# Minibinder changes against antitermination protein NusG from a Bacteroidota bacterium

Target: MKTNILEQNLTNKPIVTSHIEKSEWFVFYVKSRTEFKAEQLLKRDGFISYLPVIKILKQWSDRKKWIEEPLFKSYIFVKVKRYQLYNVLQTPPIVTYVRFAGEPAIIHQRHIDLIKELIINKTKFELSTEIVKVGESIKIKSGPFKGQSGIVKELRGKKKLLISLESINFTLEIEL

Starting binder: MSDFARELFREAEKILRAYARRHGSPDFRVYVFFLVQFLERLIEYSYNPRYPAYAFRRLLESLR

This is the structural model for those sequences.
């Protein structure tokens, strides 16, 4: 049985919820190497957007230089109401939005905030002078991977953190 | 996406799917995808090995 919107208006009751949707963070795919331009144009068009960026030290010729790169290449987050998704698609170079099982993918605000926090805290960890010994174990203390660990190893004259995910038989390498 | 990242994504997804079944959230697939990319970038570009481990733990905790 359908509820007629006109009938709701004729009953003098407030139209409460059908057009008041919560803004959510959606994930948009953009053309490679256009992430910064996409963010610039989204902000020009009045959208709240977030492009996570990290600083990377690059070796070029005989010098090193800090450059900024998108943390997630070809993706940008945009906070809009669900009915606005097609409006966002009108912003070049936006290609589409990410979906799972036919539904638009949503990232919760607290996880957007966590990504921002982790990026800010990266400098704190990189300025640490703590000496890490070869053979040192680092253990994951919570979540679905709780109890898995990594070992510091020296490869090619560099210390690396090897995190063993034994349940999936993989090893992550982290250069020190 | 590298072969290493693709395989890590597949295996991490299996673990997170089991975890997500208790919580009923389709958002875990989005987080698994970005978790793999995030770790790949941190492993490649972090100076201090404690940061990728810390970030990995924080991301896993956020999925509870």
């Amino acid at each position: 049985m359908k509820t007629n919107i006109l009938e709701q208006n004729l009953t003098n009751k407030p139209i409460v919820t059908s057009h008041i949707e919560k803004s959510e963070w959606f994930v948009f795919y953009v053309k490679s190497r256009t992430e910064f331009k996409a963010e610039q144009l989204l902000k020009r068009d009045g959208f709240i957007s977030y492009l996570p960026v990290i600083k990377i030290l690059k070796q070029w010729s005989d010098r090193k230089k800090w450059i900024e790169e998108p943390l997630f290449k070809s993706y940008i987050f945009v906070k809009v109401k669900r009915y606005q998704l097609y409006n966002v698609l009108q912003t070049p170079p936006i290609v589409t939005y990410v979906r799972f099982a036919g539904e638009p993918a949503i990232i919760h605000q607290r996880h957007i905030d966590l990504i921002k926090e982790l990026i800010i805290n990266k400098t704190k960890f990189e300025l640490s002078t703590e000496i890490v010994k070869v053979g040192e174990s680092i253990k994951i203390k919570s979540g679905p991977f709780k109890g898995q660990s990594g070992i510091v190893k020296e490869l090619r004259g560099k210390k690396k953190l090897l995190i063993s995910l034994e349940s999936i038989n993989f090893t992550l390498e982290i250069e020190l | 996406m590298s072969d290493f990242a693709r395989e890590l994504f597949r295996e991490a997804e299996k673990i997170l799917r089991a975890y997500a079944r208790r919580h009923g959230s389709p958002d875990f697939r989005v987080y698994v995808f970005f978790l793999v990319q995030f770790l790949e970038r941190l492993i490649e570009y972090s100076y201090n090995p404690r940061y990728p481990a810390y970030a990995f733990r924080r991301l896993l905790e956020s999925l509870r």

All structures and effects described here come from computational prediction and may not reflect real binding.

## Trial 1: F56R

The starting binder is the incumbent, the design to beat. Its F56, in helix 3, has no stable target contact. What is the expected effect of F56R on binding?

Prediction: Negative. The variant cannot be placed reliably, which the contacts do not explain.

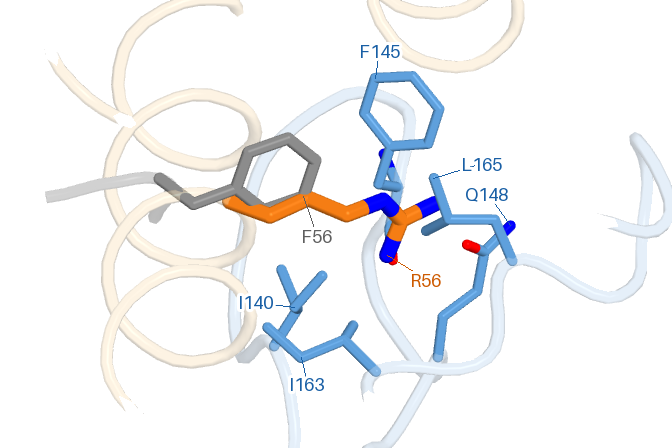
F56R near target F145, I163 and L165, with the old side chain gray, the new one orange and target residues blue. In every panel, a dashed line is a polar contact in that particular model; only those that persist from model to model count as bonds in the text.

## Trial 2: L8I

Binder L8, in helix 1, rests against target F170 and L172. Is L8I predicted to enhance binding?

Prediction: No, binding is about the same. I8 only grazes target F170 and E173, and binder R50 no longer rests on target E130. Close packing here may matter little. L8 stays.

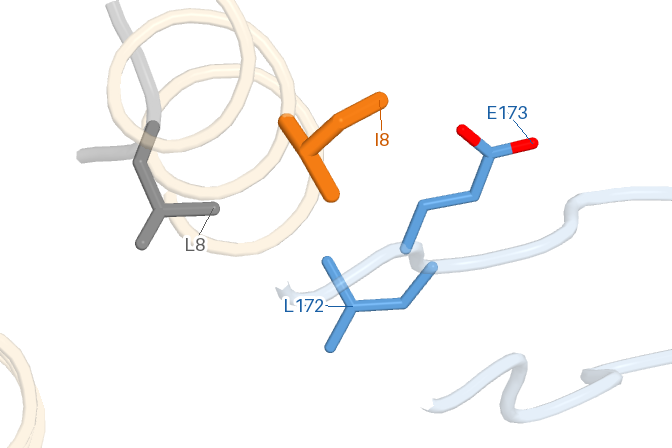
L8I with target L172 and E173.

## Trial 3: V30K

Binder V30, in helix 2, sits against target F100, A105 and I107. Would V30K be expected to raise or lower binding?

Prediction: Lower it, most likely. No dependable binding arrangement emerges. A long, charged lysine probably fits this nonpolar patch poorly.

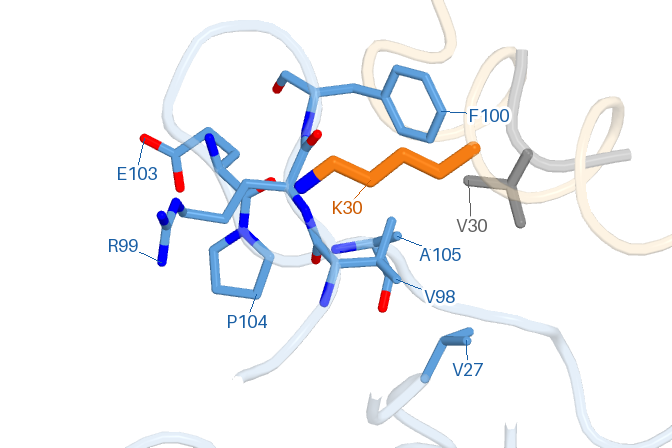
V30K near target V27, F100 and A105.

## Trial 4: F38V

Binder F38, in helix 2, contacts target L71, F72 and L118. Is the modelled effect of F38V enhancing, neutral or detrimental?

Prediction: Detrimental. The binder's placement becomes uncertain. With the surrounding residues unchanged, valine may leave space that the ring fills.

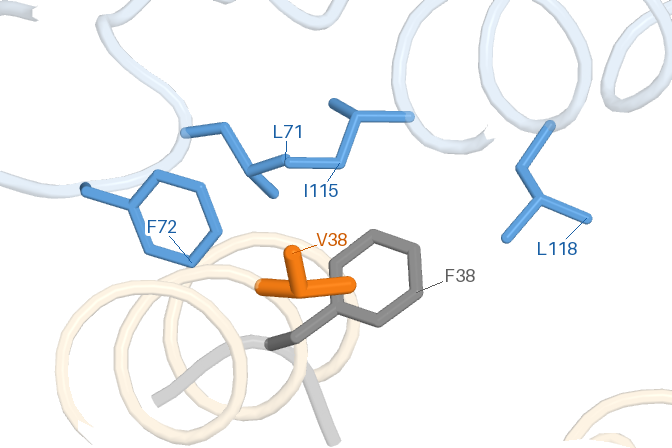
F38V near target L71, F72, I115 and L118.

## Trial 5: E11Q+F56R

Binder E11, in helix 1, touches target F170, while F56 has no lasting contact. How should E11Q+F56R affect binding?

Prediction: Negatively. There is no trustworthy pose. F56R alone also loses, so this says little about E11Q.

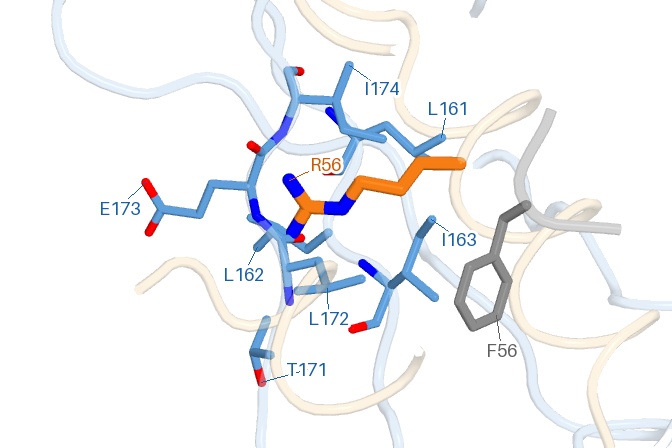
F56R near target I163, L172 and I174.

## Trial 6: V30Y+F33E+P49Q

In helix 2, binder V30 meets target F100, A105 and I107, and F33 meets target Y75. The binder's loop residue P49 touches target L161 and L176. Does this variant enhance modelled binding?

Prediction: No, it reduces it. The complex is poorly defined. Tyrosine may crowd its site, and glutamate and glutamine make nonpolar contacts polar, but their effects cannot be separated.

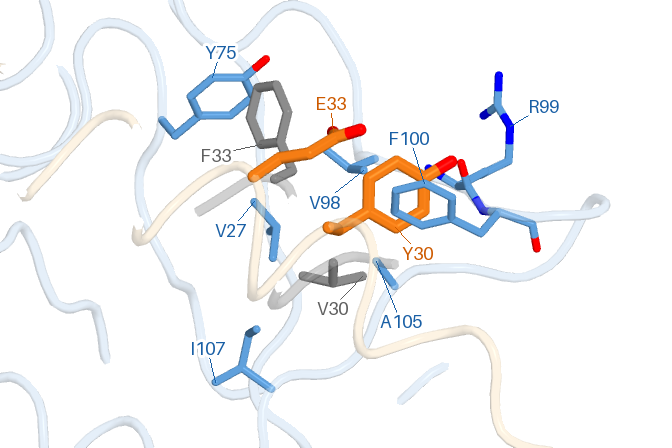
V30Y and F33E near target Y75, F100, A105 and I107.

## Trial 7: V30I+F56D+R58Q

Binder V30 occupies the patch around target F100, and F56 lacks a regular partner. Binder R58, in helix 3, lies along target L114 and L118 and forms a salt bridge with E117. Should these changes raise or lower binding?

Prediction: Lower it. No convincing pose forms. Glutamine cannot keep the salt bridge, and position 56 again takes a charge, so the mild V30I need not be responsible.

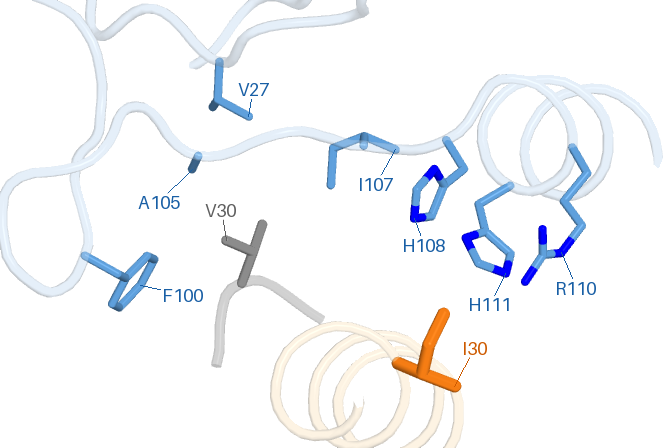
V30I near target F100, A105 and I107.

## Trial 8: L8V+Y47R

Binder L8 contacts target F170 and L172, and the binder's loop residue Y47 contacts target E126 and L176. Is this pair expected to be enhancing, neutral or detrimental?

Prediction: Enhancing, and it becomes the incumbent. V8 meets target L172 and E173, while R47 reaches target L57. Binder Y54 gains a hydrogen bond to target E117 and contact with N121. Binder I15 gains target F170, though binder Y51 loses its packing against target L118. The benefit may come from this wider adjustment, and neither change can claim it alone.

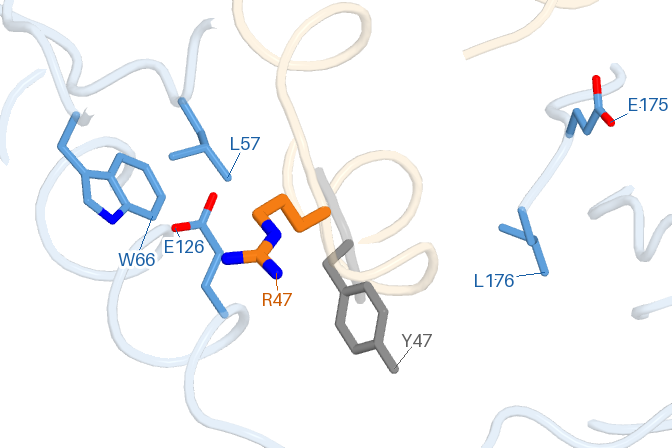
Y47R with target L57, W66, E126 and L176.

## Trial 9: R47I+Y51F+A55N

Binder R47 touches target L57. In helix 3, Y51 hydrogen-bonds to the backbone of target L118 and lies against N121, K122 and F125, while binder A55 brushes L118. What is the predicted effect on binding?

Prediction: Negative. The binder finds no clear position. Phenylalanine lacks tyrosine's hydrogen-bonding hydroxyl, one plausible cost among these changes.

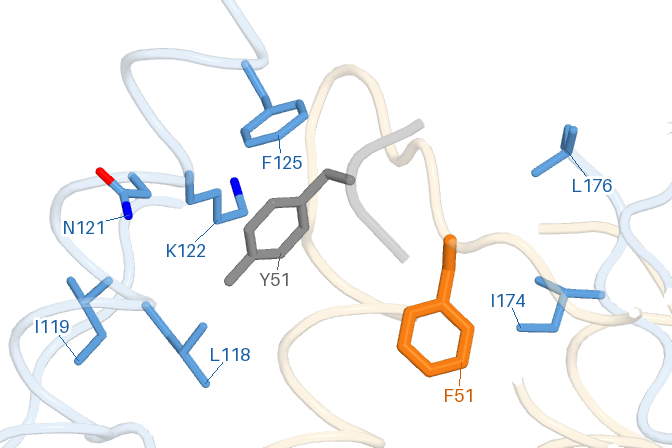
Y51F near target L118, N121, K122 and F125.

## Trial 10: Y19G+F38H

Binder Y19, in helix 1, skims target P144, and F38 nestles among target L71, F72, I115 and L118. Is Y19G+F38H expected to enhance binding?

Prediction: No, it reduces binding sharply. No reliable complex results. Glycine may weaken the helix, and histidine's polar ring may suit the hydrophobic cluster poorly.

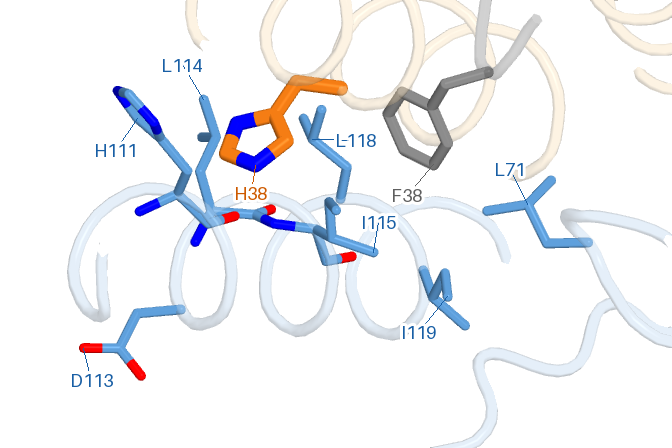
F38H near target L71, L114, I115 and L118.

## Trial 11: D27A

Binder D27, early in helix 2, makes only glancing contact with target I106. Would D27A be expected to raise or lower binding?

Prediction: Raise it, and D27A joins the incumbent. A27 settles against target H108. Binder F4 and V8 gain contacts with target E175 and I174 respectively, and binder S46 hydrogen-bonds to target E126. A small, uncharged side chain may let the helix seat more comfortably.

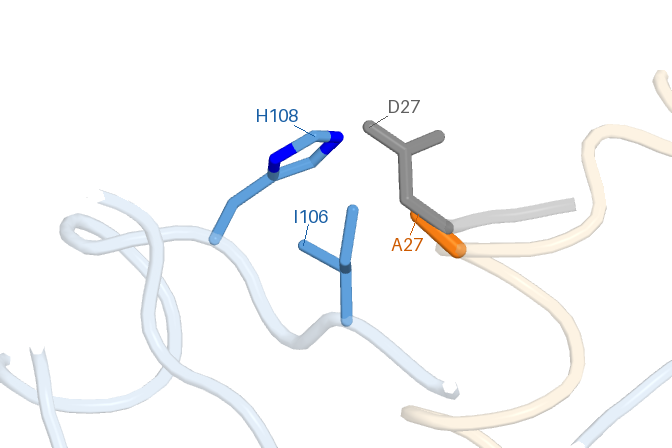
D27A with target I106 and H108.

## Trial 12: F34L+N48Y

Binder F34, in helix 2, fits among target V27, F72, Y75 and F77. The binder's loop residue N48 touches target F125 and hydrogen-bonds to its backbone. Is the computed effect enhancing, neutral or detrimental?

Prediction: Strongly detrimental. The pose is left in doubt. Leucine may underfill the aromatic pocket, and bulky tyrosine may disrupt the backbone bond. Either could account for the loss.

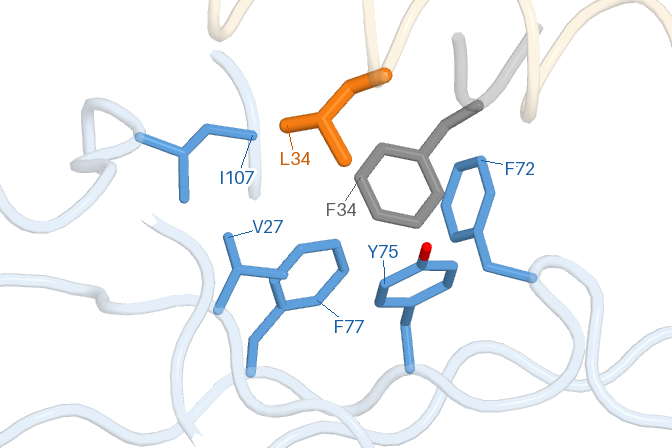
F34L with target V27, F72, Y75 and F77.

## Trial 13: Y45H+N48D+R50D

Binder Y45, in helix 2, touches target I56, and N48 bonds to the backbone of target F125. Binder R50, in helix 3, contacts target F125 and V132, hydrogen-bonds to the I131 backbone and pairs with E136. What effect on binding is expected?

Prediction: Negative. The binder shifts. H45 keeps I56 and D50 keeps F125, but D48 only brushes F125, and the backbone bonds and salt bridge disappear. Binder Y19, L42 and S46 also lose contacts. Aspartates probably suit this acidic stretch poorly and normally cannot donate hydrogen bonds.

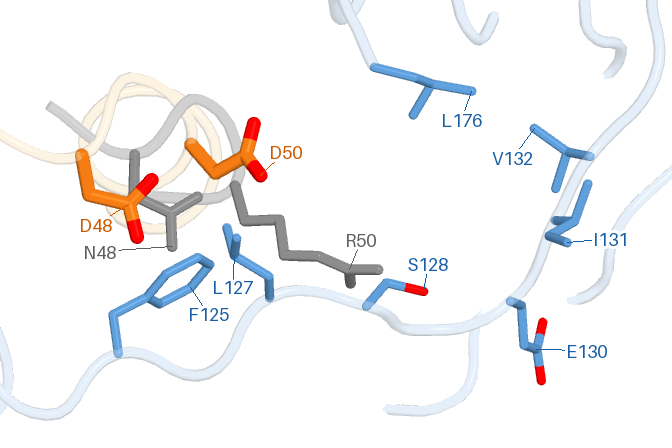
R50D and N48D with target F125, E130, I131 and V132.

## Trial 14: D3P

Binder D3, at the start of helix 1, has no consistent target contact. Does D3P enhance predicted binding?

Prediction: No, it is essentially unaltered. P3 also stays clear of the target, although binder S46 loses its bond to target E126. Proline is often tolerated in a helix's first turn. D3 stays.

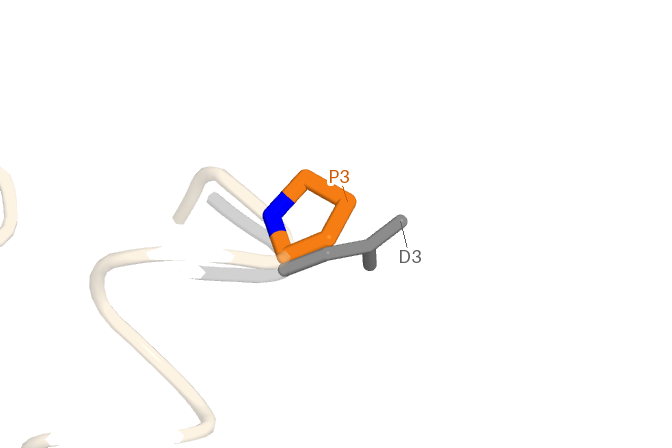
D3P, with no target residue near enough to show.

## Trial 15: E11Y+L42V+N48L

Binder E11 now touches target L172, and L42, in helix 2, contacts target I54, L71 and K122. Binder N48 bonds to the backbone of target F125. Should these changes raise or lower binding?

Prediction: Lower it considerably. The binder moves, leaving Y11 and V42 without stable contacts. L48 touches target F125 and E126, but its side chain cannot hydrogen-bond. Binder P49 gains target I174, while binder F4, V8 and I15 lose contacts. The lost bond and the shorter residue 42 may both contribute.

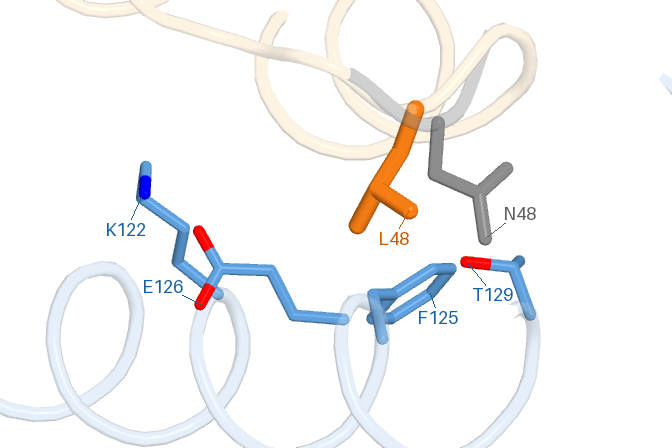
N48L with target K122, F125 and E126.

## Trial 16: R29K

Binder R29, in helix 2, leans on target F100. Is R29K predicted to be enhancing, neutral or detrimental?

Prediction: Neutral. K29 keeps the contact, probably because both side chains offer a long hydrocarbon stem. Binder A27 gains target I106, and binder S46 loses its bond to target E126. R29 stays.

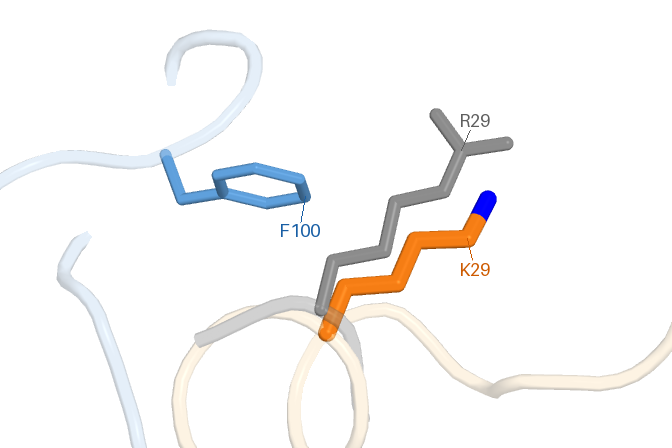
R29K with target F100.

## Trial 17: F28L+F38T+Y45W

These positions all lie in helix 2. Binder F28 grazes target H111, F38 contacts target L71, F72, I115 and L118, and Y45 touches target I56. What is the modelled effect on binding?

Prediction: Positive, and all three changes enter the incumbent. L28 still grazes H111, and T38 retains only L71 and F72. W45 keeps I56, and its backbone hydrogen-bonds to target K122. Binder R58 loses target L118, and binder E61 loses a backbone bond with target S142.

Position 38 can therefore be small in this setting, despite the loss with the similarly sized valine. The accompanying changes may compensate, or threonine itself may fit better. None is tested alone.

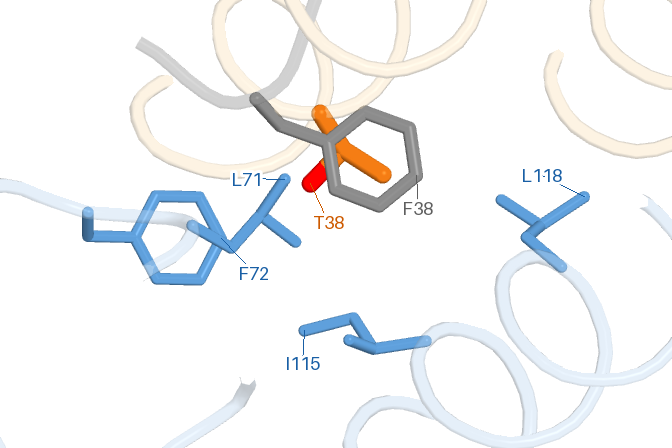
F38T with target L71, F72, I115 and L118.

## Trial 18: H23S

Binder H23, in the loop between helices 1 and 2, has no persistent target contact. Is H23S expected to enhance binding?

Prediction: Yes, and it becomes the incumbent. S23 also stays off the target, but the binder repositions. Binder R58 gains packing against target E117, while binder I15, Y19 and R50 lose their links to target F170, P144 and E136 respectively. The contacts do not explain the gain, which may reflect a different loop shape.

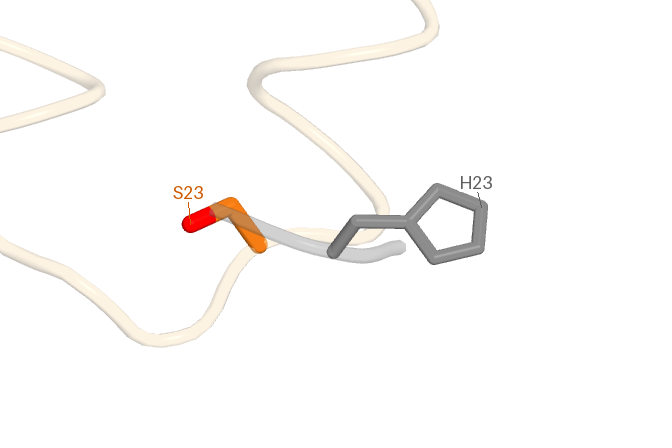
H23S, with no target residue within drawing range.

## The resulting design

The best design overall carries L8V+H23S+D27A+F28L+F38T+Y45W+Y47R. It is predicted to bind far better than the starting binder, with a confidently modelled interface.

Final binder: MSDFAREVFREAEKILRAYARRSGSPALRVYVFFLVQTLERLIEWSRNPRYPAYAFRRLLESLR

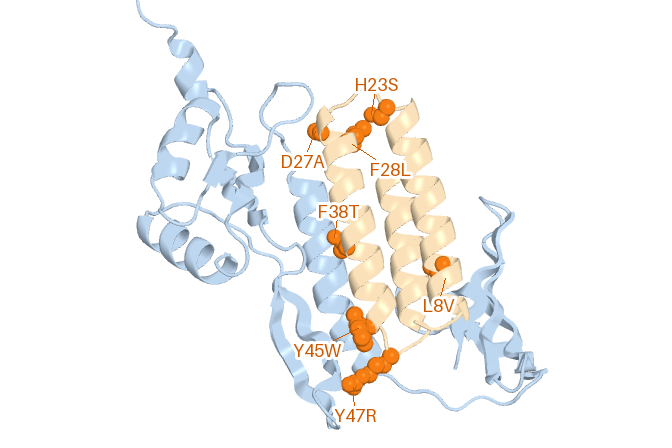
The final complex, with the target pale blue, the binder pale orange and the changed side chains as orange spheres.

## What this target wants from a binder

The predictions favor a largely nonpolar face on helix 2. Binder F34 fills the aromatic pocket of target F72, Y75 and F77, with F33 beside it. Compact V30 meets target F100, L42 meets target L118 and I119, and W45 covers target I56. Small, uncharged alanine suits position 27. Threonine at 38 is supported only alongside L28 and W45.

On helix 3, they favor hydrophobic F56, which ends up against target L165, I168 and L172, possibly explaining why variants charged there fare poorly.

Polar contacts complete the modelled interface. Binder N48 and Y51 hydrogen-bond to the backbones of target F125 and L118 respectively, and binder Y54 bonds to target E117 and N121. Binder R41, R50 and R58 pair with target E69, E130 and E117 in turn.

The predictions discourage lysine at 30, arginine at 56 and valine alone at 38. More tentatively, since these changes come in groups, they discourage shrinking F34 or L42, removing the hydrogen-bond donors at 48 and 51, and placing aspartates at 48 and 50. Positions away from the target also deserve attention, as serine at 23 improves predicted binding without touching it.